# Mutating a minibinder against a Knr4/Smi1-like protein

The target was a Knr4/Smi1-like domain-containing protein from Streptomycetaceae.

Target sequence: MAAALRGGLTSTVVHVNDLEACFGQPRGYSTVDAWEELEAAVGPLPSDYKEFVAAYGPGVVGGFLHVLHPASAGHGMFEIMERMAPLYQELVPGPIPHPVFPSEPGMVQWAITVEGDACFLVPRPGGGWRIGVWFRQWAQWEEYEDSVPDWLLRQAGGTLVIDGLPLHVRGGFVPVD

Starting binder: SNMTLEFVVDYETLNGRDKIRPVRDFIREYGGDNEPTRAAREALARAEAAGPGNEAALFQLKRAAVDLAQLVEEQARQ

Backbone model:
Amino acid sequence: MAAALRGGLTSTVVHVNDLEACFGQPRGYSTVDAWEELEAAVGPLPSDYKEFVAAYGPGVVGGFLHVLHPASAGHGMFEIMERMAPLYQELVPGPIPHPVFPSEPGMVQWAITVEGDACFLVPRPGGGWRIGVWFRQWAQWEEYEDSVPDWLLRQAGGTLVIDGLPLHVRGGFVPVD
Amino acid sequence: SNMTLEFVVDYETLNGRDKIRPVRDFIREYGGDNEPTRAAREALARAEAAGPGNEAALFQLKRAAVDLAQLVEEQARQ
């Protein structure tokens, strides 16, 4: 079962195997129509991000970082965006350098930490997305090139250590509904 | 069913002095005979004594309340 045999499966199976080792068994959450309205407003979101949250659903990484989902039973991604966006928009442009959805164009908030830090998908000028993090306690903005699942996996696995995001200390993924 | 997330969002959307009462109410409603509750009560007493403008006391109050919320949420899943 070489990489060539697993060509179409290599990215999915490798992520699934690595993710299962770190985050446990995926549960198959929901993707149907979850993204349609948001993507109409901001453009297509990264496939790997959408596949990750479809597999794992909303949950808590390392007991610290809450991953949001638009189809969550309670406190879904859109509800959180609606409640939090005014807070971030007061800081734009400035400490937060880019507009935030529901601004169009705008960054899409996909996570929040127990410290109130915010994780965004940040649109690139030429298309595609990167990760942006607002570290609320320190009033600090950082951006990362990783995909969401790789960024989470590397931190929970300890090969990427980010001050203020102690995902490696506890590790793991605890699903929420 | 995400009590911790709801608490964090509620807390972060409030201003200084307004943050104390919701935490007090949360401890009263959900507190029990456990270490996170005791820590939250202690942090609350310090925040009330320091006044609503003491950011360090408010930050420690937030931390303790989140720990309590996570315990309550974890217990509800069992």

All structures and binding changes described here were computed, not measured.

## Helix 4 and the target's loops

Round 1 made A76Q in the binder's helix 4, where alanine had no lasting contact with the target. The variant's predicted hold was essentially unchanged. Glutamine found no partner either, and the starting design remained the reference, the design to beat.

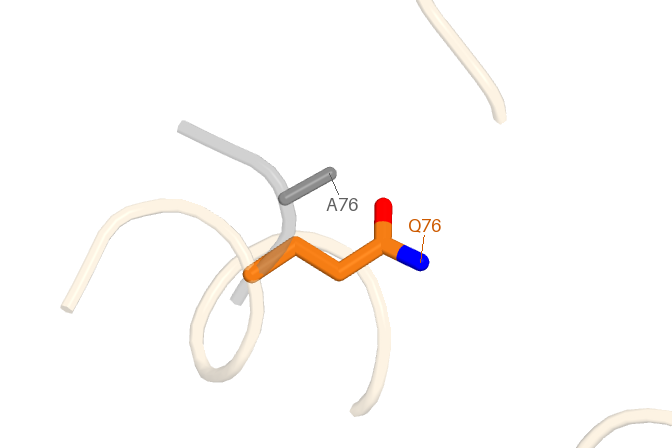
A76Q, with the old side chain in gray and the new one in orange; target residues, blue in these close-ups, are too distant to appear. These views use one predicted model apiece and draw its polar contacts as dashes; the text follows the consensus of the predictions, so the two can differ.

Round 2 tried R63D, replacing an arginine that formed a salt bridge with the target's E115. The binder bearing it was predicted to stick about as well as the reference, which was retained. Aspartate put a like charge near E115, but the binder's K62 took over the salt bridge, perhaps compensating.

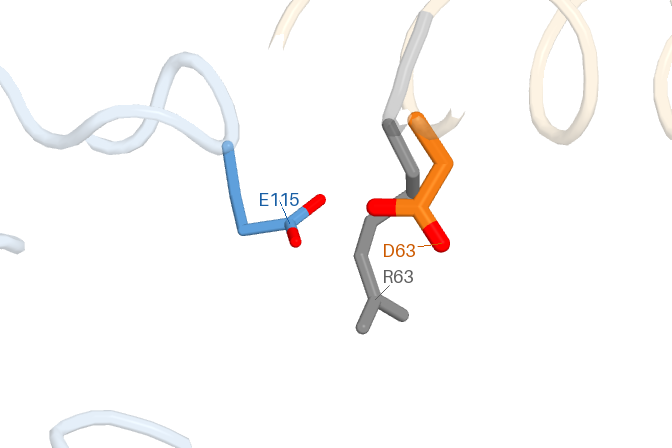
R63D beside the target's E115.

Round 3 replaced the same bridging arginine with a neutral residue, R63Q. Predicted affinity was about the same, so R63 stayed. Glutamine only grazed E115, suggesting that this salt bridge was dispensable in the starting design.

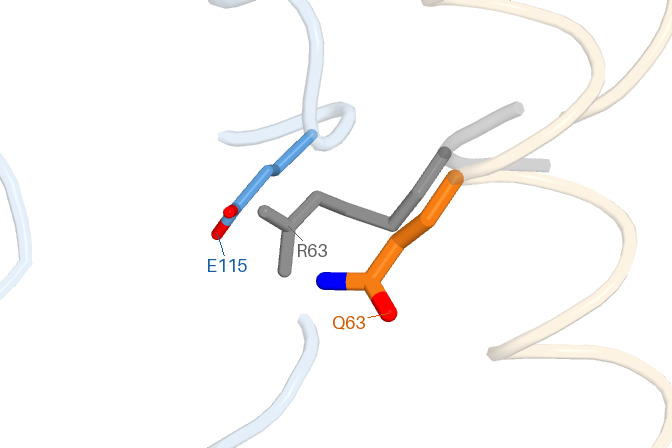
R63Q beside the target's E115.

Round 4, Q70G, removed a helix 4 side chain that hydrogen-bonded to the backbone of the target's G63. This was a predicted setback and was dropped. Glycine made no stable contact, and its flexibility may also have loosened the helix.

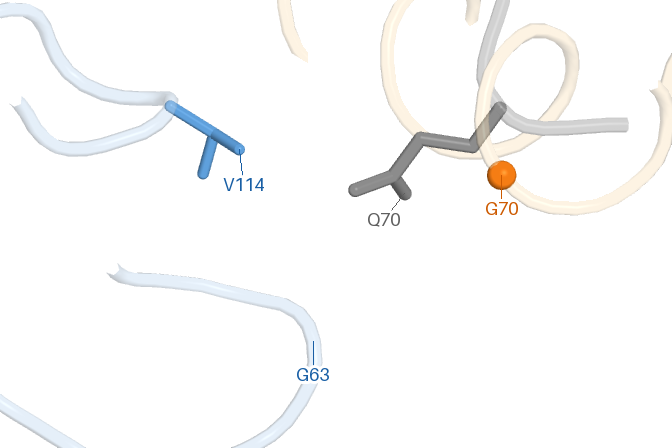
Q70G with the target's G63 and V114.

Round 5 exchanged that hydrogen-bonding glutamine for aspartate, Q70D. Here the mutation lowered predicted binding sharply and was discarded. The contact with G63 vanished again. Aspartate is shorter and cannot donate a side-chain hydrogen bond when charged, which probably made it a poor partner for this loop.

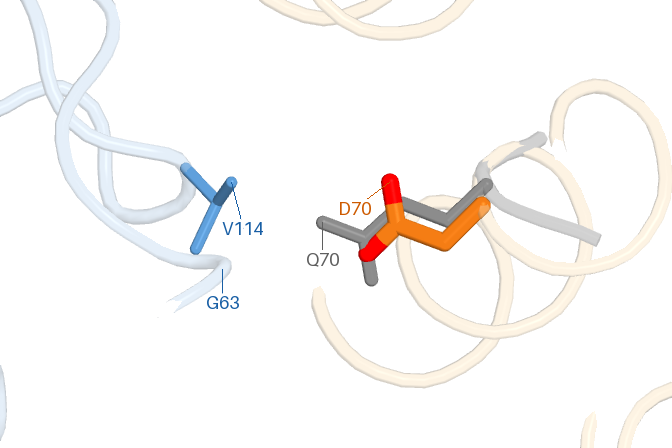
Q70D with the target's G63 and V114.

## Contacts from helices 1 and 4

Round 6 introduced V9Y in the binder's helix 1, where valine rested against I80 and R83 on a target helix. Predicted recognition was far poorer than in the reference, so valine stayed. Tyrosine kept those neighbors and also reached the target's M84 and I112. More contact need not mean a better fit, and the ring was probably too large for the space.

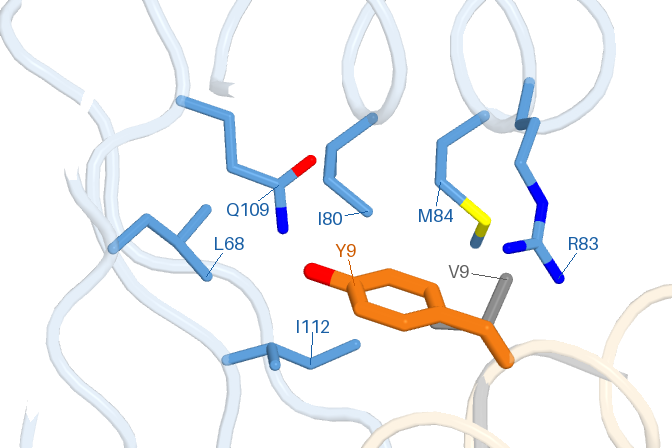
V9Y among target residues including I80, R83, M84 and I112.

Round 7 returned to the glutamine bonded to the target's G63, with Q70R. The variant's modelled hold was weaker, and it was set aside. Arginine preserved the hydrogen bond but brought a positive charge near the target's R170. Contacts also shifted elsewhere, with the binder's N2 leaving the target's H66 and V176. Together, the substitutions at position 70 suggested a preference for an uncharged donor of sufficient reach.

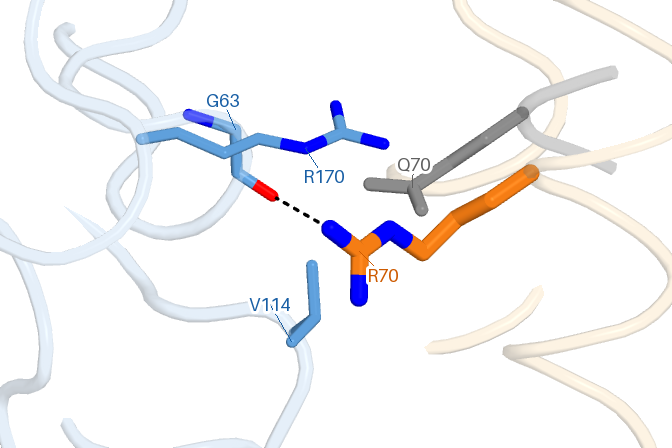
Q70R with the target's G63, V114 and R170.

Round 8 made K62L in helix 4. The lysine hydrogen-bonded to the backbone of the target's E115 but lay near the target's R136, another positive charge. The binder bearing K62L was predicted to stick better and became the reference. Leucine packed against E115, while the binder's E12 lost its packing against the target's G116 and R136. Relief of charge repulsion plausibly outweighed the lost contacts.

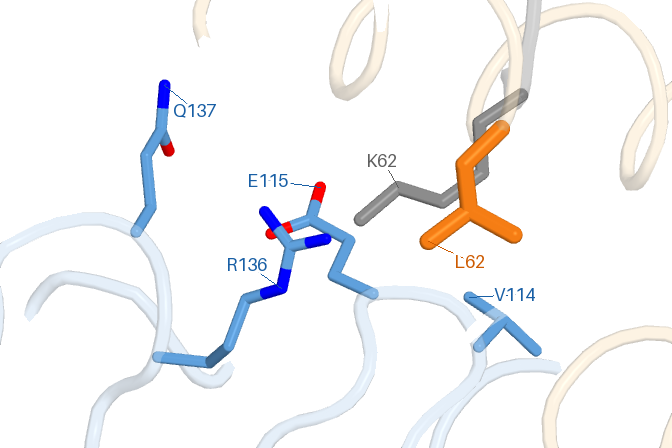
K62L with the target's V114, E115, R136 and Q137.

Round 9 added E6R to the K62L reference, replacing a helix 1 glutamate that lay against the target's H75 and hydrogen-bonded to it. Predicted affinity was lower, so E6 was kept. Arginine found no steady partner. The binder's N2 and L5 gained contact with H75 and lost it with the target's H66, suggesting that glutamate had helped to position this end of the helix.

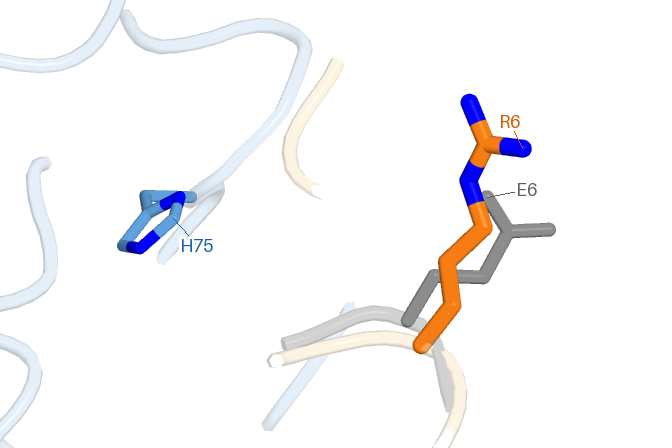
E6R beside the target's H75.

## Around the target's E115 and R136

Round 10 tested F59I in helix 4, where the phenylalanine lay against the target's E115, R136 and Q137. The prediction was a major setback, and the reference stood. Isoleucine only brushed R136 and Q137, and the binder's R63 stopped packing against E115. A broad ring can cover the nonpolar stems of long polar side chains, which the smaller, branched isoleucine apparently could not do here.

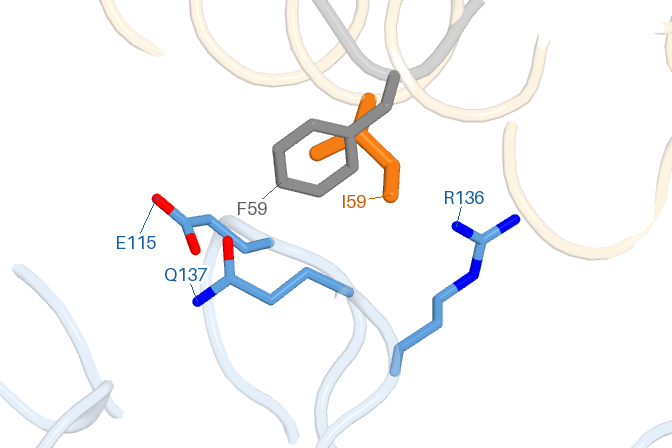
F59I with the target's E115, R136 and Q137.

Round 11, L62Q, replaced the leucine resting on the target's E115. Here the mutation kept predicted binding roughly steady, and leucine was retained. Glutamine also packed against E115 and added a hydrogen bond to the backbone of the target's V114. Its success in matching leucine suggested that reach and the absence of positive charge mattered more than hydrophobicity.

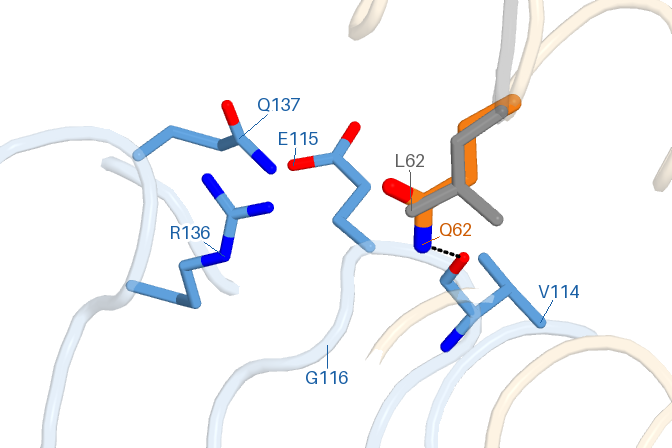
L62Q with the target's V114, E115, G116, R136 and Q137.

Round 12 tried R63Y, where the arginine now both packed against the target's E115 and formed a salt bridge with it. Modelled recognition was much poorer than in the reference, so the mutation was rejected. Tyrosine scarcely met E115. Since aspartate and glutamine had been tolerated, the lost bridge alone was an unconvincing explanation. The bulky ring may have fitted badly, or R63 may have mattered more once K62 was gone.

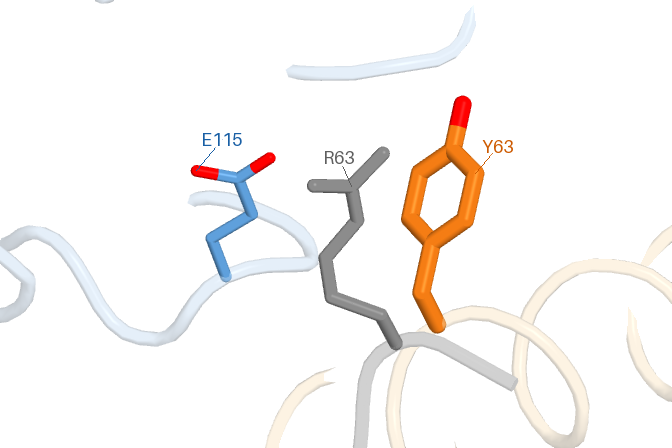
R63Y beside the target's E115.

Round 13 made E12M in helix 1, removing a salt bridge to the target's R136. The variant's predicted hold was about equal to that of the reference, which kept E12. Methionine nestled against the target's M84, G116 and R136, so nonpolar packing may have made up for the lost charge pair.

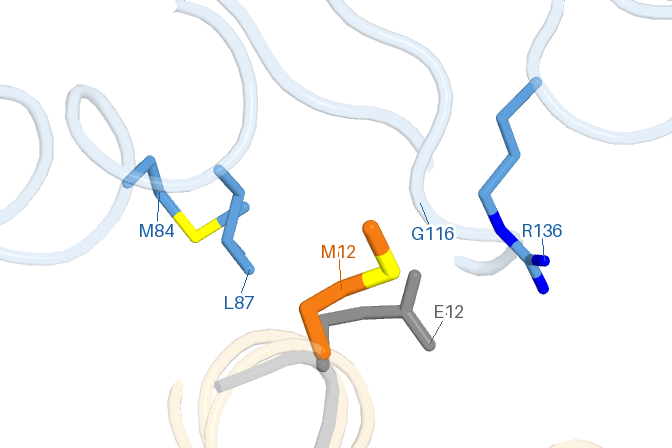
E12M with the target's M84, L87, G116 and R136.

## Helices 4 and 2 in and around the contact surface

Round 14 introduced D67P in helix 4, at an aspartate with no persistent target contact. The binder bearing it was predicted to stick better, and the design with K62L and D67P became the reference. Proline made no steady contact either. Elsewhere, the binder's E12 regained the target's G116, while N2, L5 and R63 each gave up some contact. These shifts did not explain the gain. Proline usually disrupts helices, so a subtle change in helix shape was one possibility.

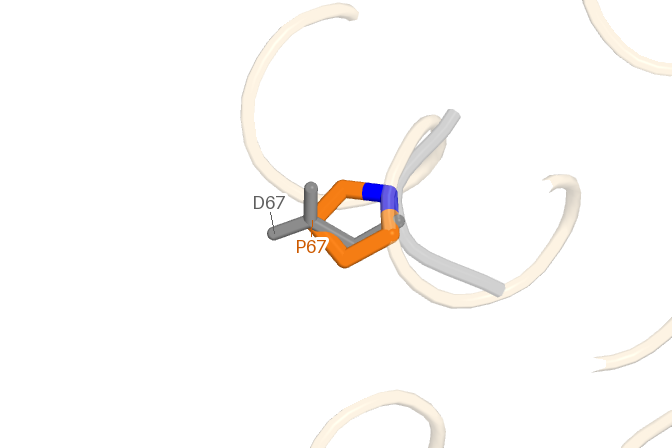
D67P, with no target residue near enough to be drawn.

Round 15 tested L62V on this reference, shortening the side chain that leaned on the target's E115. Predicted affinity was far lower, and leucine stayed. Valine lost touch with the target, and helix 1 contacts rearranged, with the binder's V9 leaving the target's I80. Although uncharged like leucine and glutamine, valine was probably too short, and its branching near the backbone is less suited to a helix.

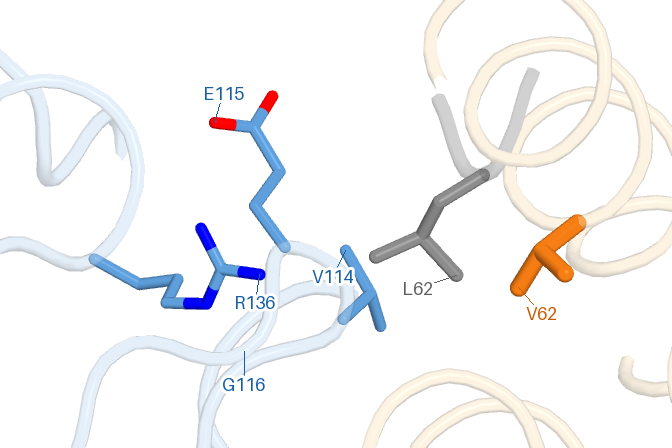
L62V with the target's V114, E115, G116 and R136.

Round 16 made P22L in the binder's helix 2, where proline had no regular target contact. The prediction was a neutral change, and it was not carried forward. Leucine also stayed clear of the target. The binder's K19 no longer sat near the target's R136, but this brought no evident benefit.

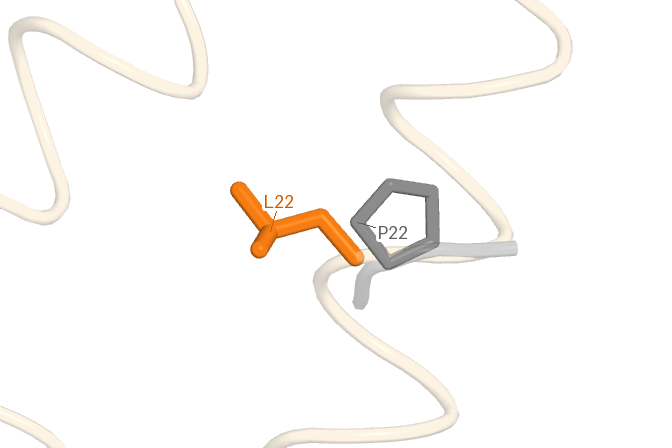
P22L, with no target residue near enough to be drawn.

## What the target wants from a binder

The best design carried K62L and D67P. It was predicted to bind far better than the starting design, with a confidently modelled interface.

Final binder: SNMTLEFVVDYETLNGRDKIRPVRDFIREYGGDNEPTRAAREALARAEAAGPGNEAALFQLLRAAVPLAQLVEEQARQ

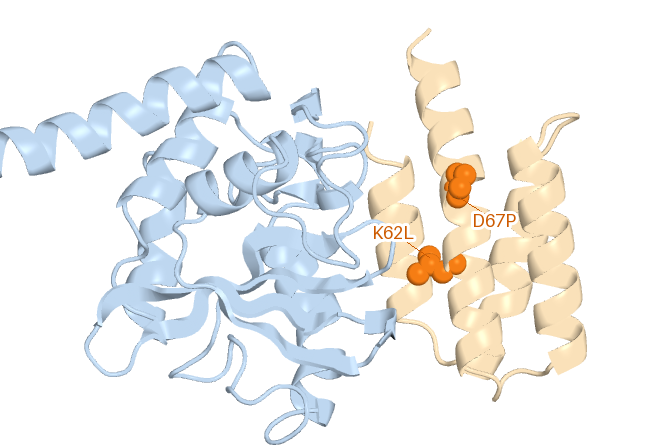
The final complex, with the target in pale blue, the binder in pale orange and the side chains that differ from the start as orange spheres.

The predictions favored an interface carried by the binder's helices 4 and 1. On helix 4, they favored aromatic F59 against the target's E115, R136 and Q137, an uncharged residue at 62 long enough to reach E115 (leucine or glutamine), and Q70 bonded to the backbone of the target's G63. R63 was replaceable by aspartate or glutamine while K62 was present. Proline at 67 was favored for reasons that remained unclear.

On helix 1, they favored E6 at the target's H75 and compact V9 against its I80 and R83, while position 12 accepted glutamate or methionine near R136. The binder's V8 and V66 on the target's V114, and its D10 and T13 at R83, also contributed contacts but were never varied.

The substitutions to avoid, according to the predictions, were tyrosine at 9 or 63, isoleucine at 59, lysine or valine at 62, arginine at 6, and glycine or a charged residue at 70.